Engineer: The target is a HIT domain-containing protein from Actinomycetes.

Target sequence: MDCVFCRLIREGTARWVVRGDVACAFLPLEPLAPGHTLVAPAGHYADVFEAPGDVLAATTALMQRVAGAMREALGASGVNLLNASGPGSQQSVPHLHFHVVPRWVGDGITTWPGGRSGHRVDGDPGARLARQLA

Starting binder: GFLEELYDELEELAEETDDTDEVLDFMYENGLISEAQYKYKKGLPGFTMKKMRALVKHNRRFM

Predicted complex (target, then binder):
Amino acid sequence: MDCVFCRLIREGTARWVVRGDVACAFLPLEPLAPGHTLVAPAGHYADVFEAPGDVLAATTALMQRVAGAMREALGASGVNLLNASGPGSQQSVPHLHFHVVPRWVGDGITTWPGGRSGHRVDGDPGARLARQLA
Amino acid sequence: GFLEELYDELEELAEETDDTDEVLDFMYENGLISEAQYKYKKGLPGFTMKKMRALVKHNRRFM
């Protein structure tokens, strides 16, 4: 089954900011802020775990360019870079994408949850992560 | 375009039915949620139509 982002990209019907062969940027259906942009691989990868390293590098490089453009062209004082990957993350479309959201002081939106995770793990999480990544 | 039309149909379906699985099937068939999200929520105890409509709004808002 073809995901909606794959269809948008293939058919060329996205509201393009940048249309590249490896990575692309386009406007969401309902922007959270003026200039809110989605940055995604042109190819289909469900989430951050599936994308090859070179594809992710190209995607994050484009994301950096888009964020810089928000500062320069829109006068944004800050930018949020948000991704949701995998079950429990509230990922929307099953095609890897980053929300690049321009921010201004007093703009009326919030980024972070008000509470903490209720999930518990055994041992020291930081030590366990460090060992896994060694 | 087709995204706006697709989401209009989805929201109409979500207001017309009491069956969360029907809405989830529509979303999955049209590539709006992952297989993992679909399998997890289908038949999930406590997943009400109120929560289903919130999921629909979230999906539209963040796509």

Analyst: The structures and binding outcomes here are a computer model's predictions, not measurements.

Engineer: In binder helix 4, F62 rests against target L32 and H99, and its backbone hydrogen-bonds to S92 and H99. What does F62->G do?

Analyst: It comes out level in the prediction, so the start remains the running best. Glycine only grazes the target, while binder Q37 gains a bond to the target's S92 backbone. The ring seems dispensable in this setting.

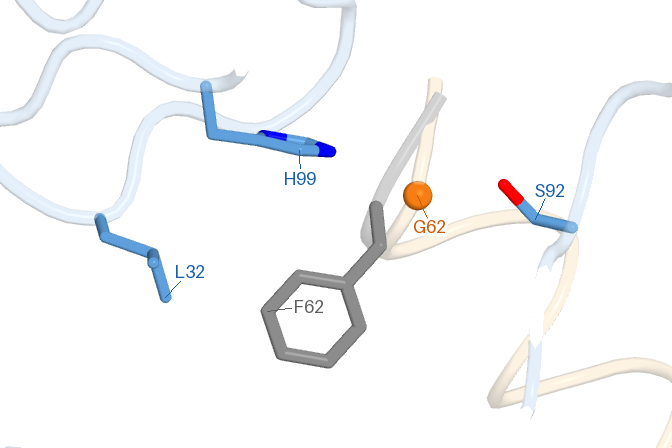
F62->G, with the old side chain gray, the new residue orange, and target L32, S92 and H99 blue. Dashes in these pictures mark polar contacts in a single prediction; the discussion ignores those that don't recur across predictions.

Engineer: And E29->V in helix 2, where the glutamate brushes target M1?

Analyst: The prediction hardly moves. Valine makes no lasting contact, and there was probably little to lose.

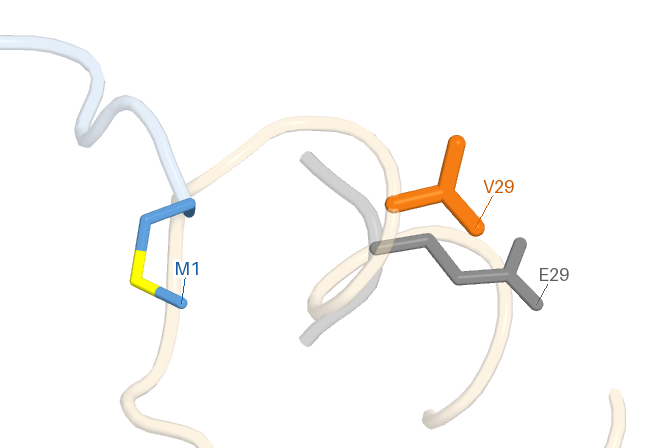
E29->V beside target M1.

Engineer: The binder's terminal M63 lies against target F5, L29 and V93, with a backbone bond to L29. How does M63->Q fare?

Analyst: It comes out far ahead in the prediction and becomes the running best. Glutamine contacts target P28 and L29 and hydrogen-bonds to the L29 backbone, while its own backbone bonds to V93 and H97. Satisfying these polar groups likely outweighs binder F62 losing its S92 bond and H99 packing.

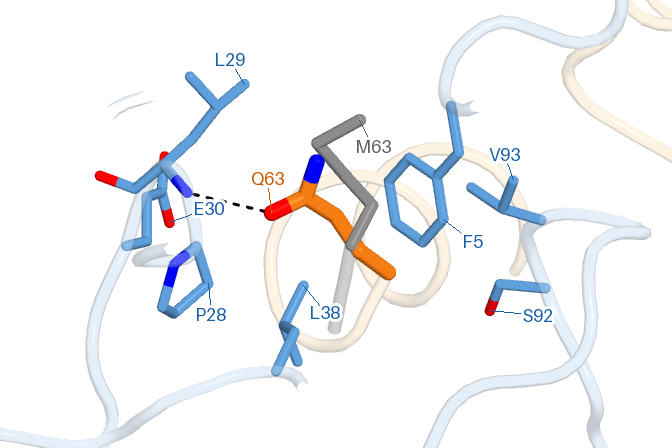
M63->Q among target F5, P28, L29 and V93.

Engineer: H58, in binder helix 4, touches target Q90 and bonds to its backbone. What about H58->Y?

Analyst: That design ties with the running best, so histidine stays. Tyrosine makes both contacts, suggesting either polar ring serves, though neighboring backbone bonds shift.

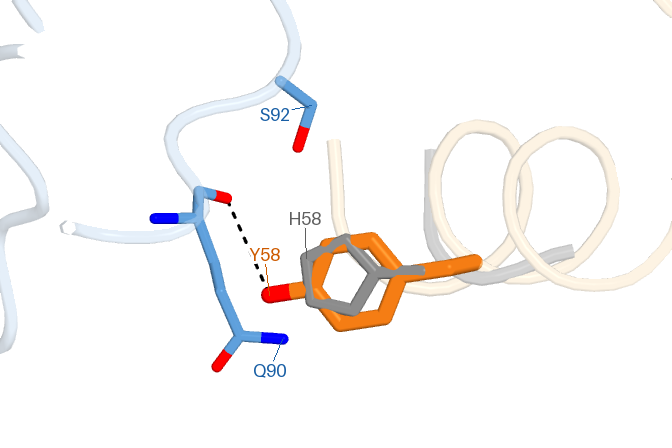
H58->Y with target Q90 and S92.

Engineer: How about N30->L in helix 2, where asparagine skims target D2 and V4?

Analyst: It falls behind in the prediction. Leucine skims the same residues, so the contacts don't explain the drop.

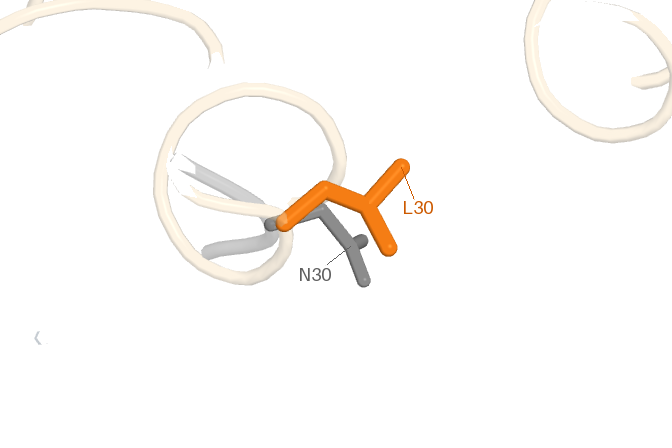
N30->L, with no target residue near enough to draw.

Engineer: L6, in binder helix 1, only just reaches target V4. What happens with L6->Y?

Analyst: This design comes out behind. Tyrosine settles against target V4 and hydrogen-bonds to R7, but binder S34 loses its packing with target P94. The larger ring may gain local contacts at the expense of fit elsewhere.

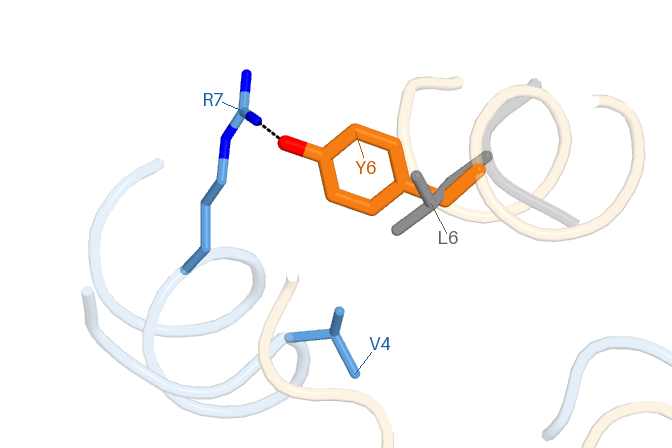
L6->Y with target V4 and R7.

Engineer: Binder F62 now contacts target L32 and makes a backbone bond to H99. What does F62->L give?

Analyst: The prediction puts it far behind. Leucine keeps that bond but leans on target S92, and binder Q63 loses its bonds to V93 and H97. Since glycine was tolerated alongside M63, the likely problem is disturbance of the Q63 arrangement, more than loss of the ring itself.

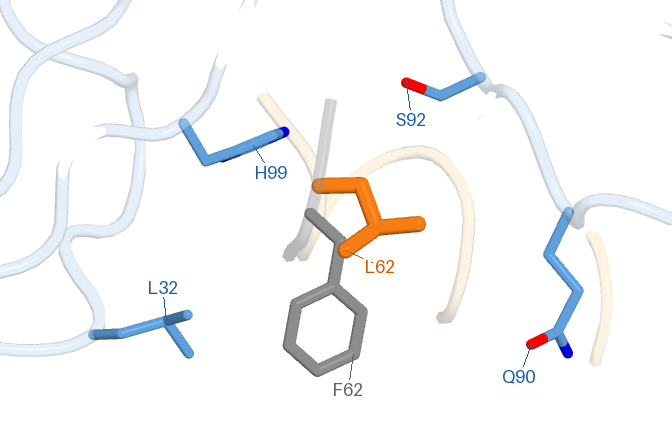
F62->L with target L32, Q90, S92 and H99.

Engineer: Q37, in binder helix 3, bonds to the target's Q91 backbone. And Q37->R?

Analyst: It is about even, and glutamine stays. Arginine makes the same bond, so either donor seems adequate, although binder H58 loses its contacts with target Q90.

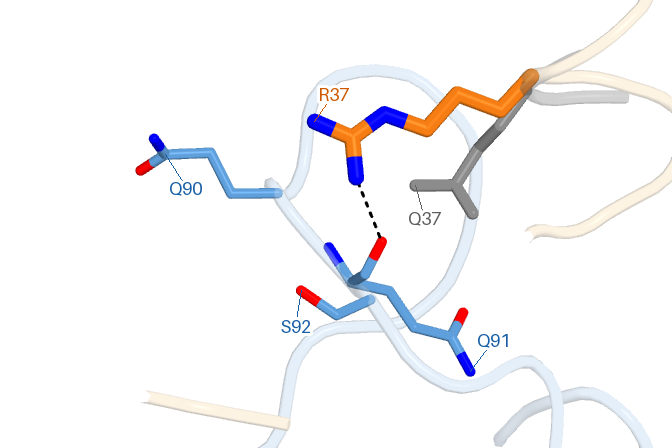
Q37->R near target Q90, Q91 and S92.

Engineer: Binder Q63 touches target P28 and L29 and bonds to L29, V93 and H97. How does Q63->W compare?

Analyst: It lands far behind the running best. Tryptophan presses against target F5, P28, L29, L38 and V93, and its backbone bonds to H97 and H99, but the L29 and V93 bonds disappear. As with methionine, hydrophobic contact apparently cannot match glutamine's pairing with the target backbone.

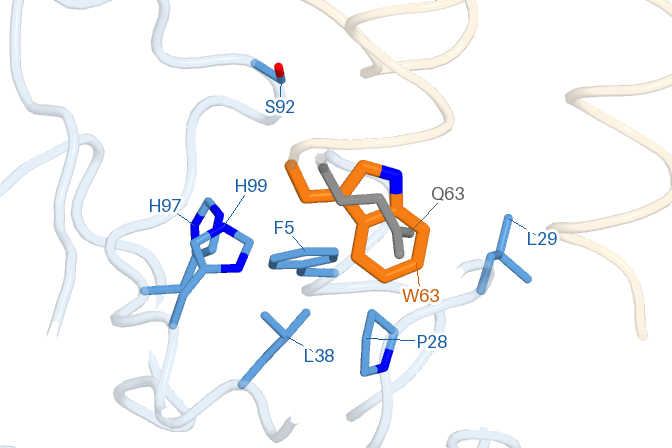
Q63->W among target F5, P28, L29, L38, H97 and H99.

Engineer: In binder helix 1, F2 sits against target V4, R7 and L8. What about F2->W?

Analyst: This mutation comes out ahead in the prediction and joins Q63 in the running best. Tryptophan keeps that packing and adds a hydrogen bond to target T13, plausibly through the ring NH that phenylalanine lacks. Binder Q37 also gains a bond to target S92, and Q63 a contact with target F5.

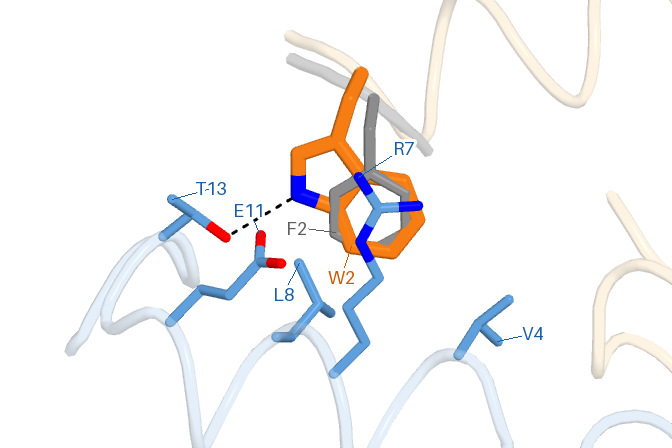
F2->W with target V4, R7, L8, E11 and T13.

Engineer: N59, in binder helix 4, rests on target S92. What does N59->H do?

Analyst: The design moves ahead and becomes the running best. Histidine contacts target S92 and V93 and bonds to the S92 backbone. Its polar ring probably fits this loop more fully, even though binder H58 gives up its bond to target Q90.

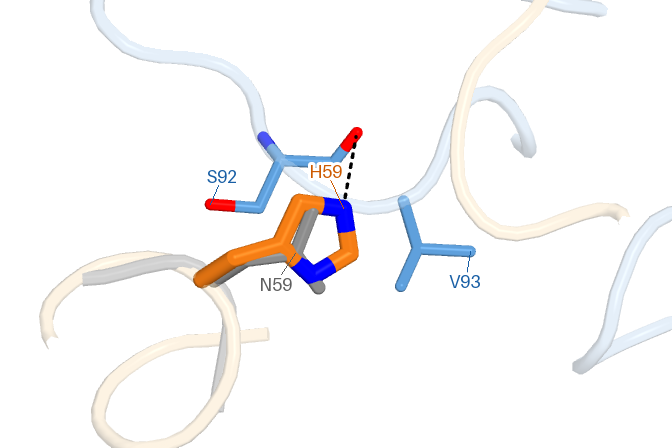
N59->H with target S92 and V93.

Engineer: Binder N30 now just grazes target V4. How does N30->T do?

Analyst: The prediction is essentially unchanged, so asparagine remains. Threonine brushes target D2 and V4. Given leucine's result, a small polar residue may suit this edge position.

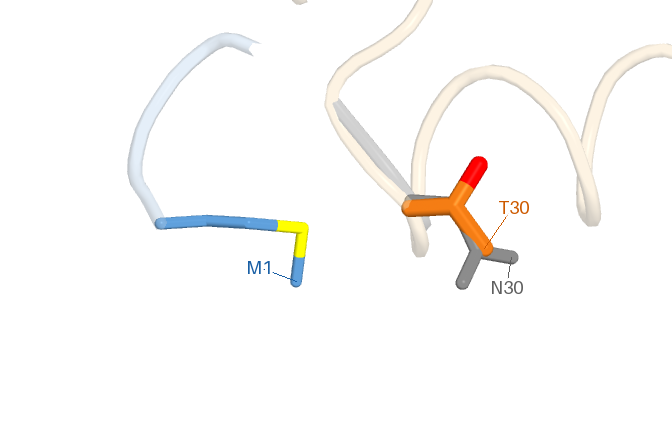
N30->T near target M1.

Engineer: And E12->R in helix 1, where glutamate has no stable contact with the target?

Analyst: It comes out level and isn't kept. Arginine doesn't engage the target either, which is probably why reversing the charge matters little.

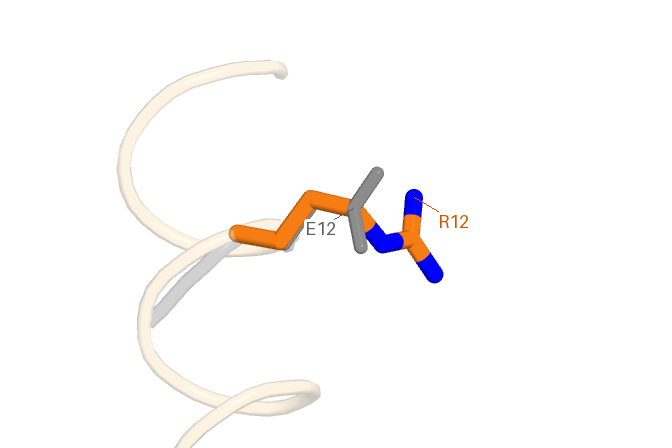
E12->R, with no target residue within drawing range.

Engineer: I33, in a binder loop, lightly touches target P94. What about I33->V?

Analyst: Neither ahead nor behind, so the running best stands. Valine touches P94 just as lightly, suggesting isoleucine's extra carbon contributes little.

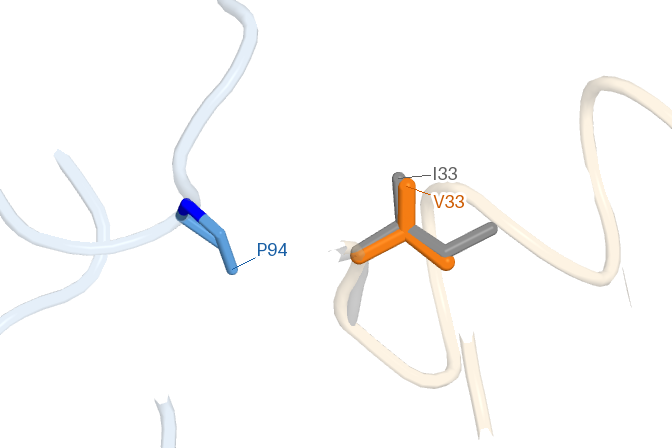
I33->V beside target P94.

Engineer: Its neighbor S34 sits against target P94. What happens with S34->Y?

Analyst: It drops far behind in the prediction. Tyrosine still meets P94, but binder H58 loses a bond to target S92, and Q63 its contact with target F5. The ring may be too bulky here, nudging the binder's C-terminal end out of place.

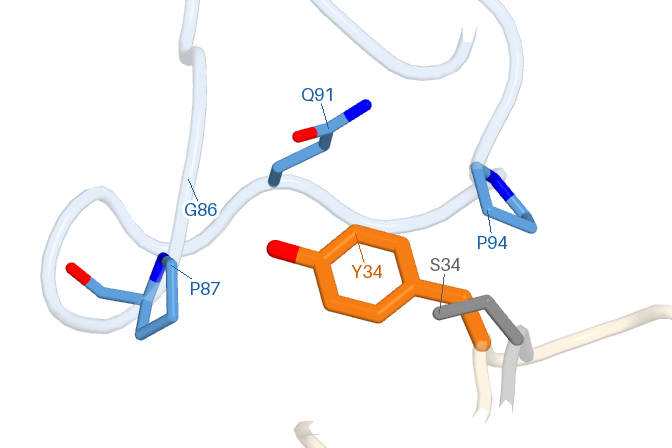
S34->Y with target G86, P87, Q91 and P94.

Engineer: In the same loop, the binder's own L32 lies against target V4. And L32->F?

Analyst: The two designs are about even, and leucine stays. Phenylalanine also covers V4, so either hydrophobic side chain appears sufficient.

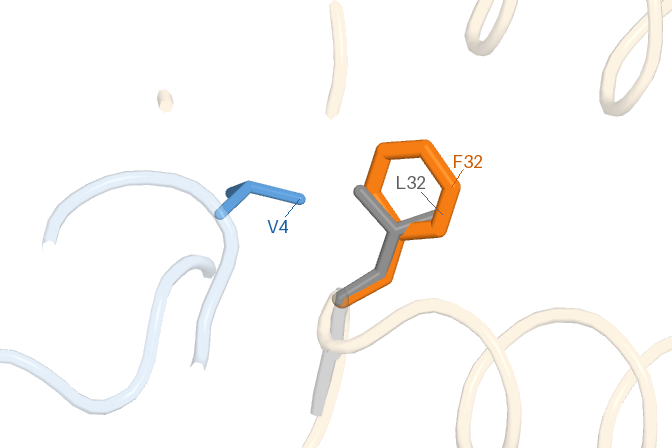
L32->F beside target V4.

Engineer: Which design is best overall?

Analyst: The one carrying F2->W/N59->H/M63->Q, which comes out far ahead of the start, with a confidently predicted interface.

Its sequence: GWLEELYDELEELAEETDDTDEVLDFMYENGLISEAQYKYKKGLPGFTMKKMRALVKHHRRFQ

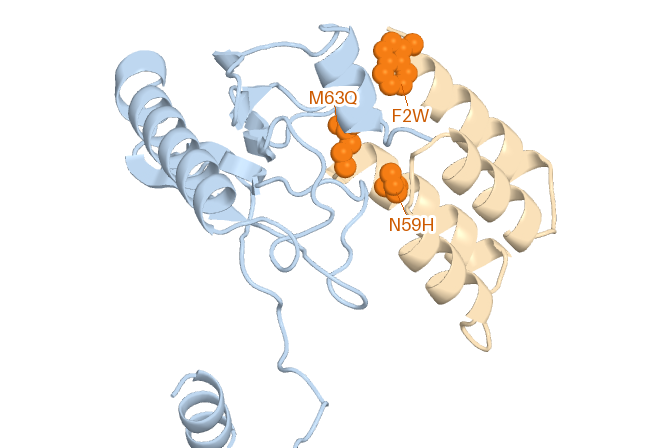
The whole complex, with the target pale blue, the binder pale orange, and the side chains from F2->W/N59->H/M63->Q as orange spheres.

Engineer: What does this target want from a binder?

Analyst: The predictions favor hydrophobic cover on the target's N-terminal helix and hydrogen bonds to the backbone of its loops. Binder W2, L3, Y7 and L32 together cover target V4, L8 and L29, and position 2 does better with an aromatic ring that can also donate a hydrogen bond.

For the loops, they favor glutamine at binder position 63 to pair with the target's L29 backbone, histidine at 59 against target S92 and V93, a hydrogen-bond donor at 37 and a polar ring at 58. Binder R60 adds a modelled salt bridge to target E30, though no mutation tests it.

They argue against hydrophobic replacements for Q63, leucine at 62 beside that glutamine, leucine at 30, and bulky tyrosine at 6 or 34. Extra packing seems a poor trade wherever it unsettles the binder's modelled hold on the target's loops.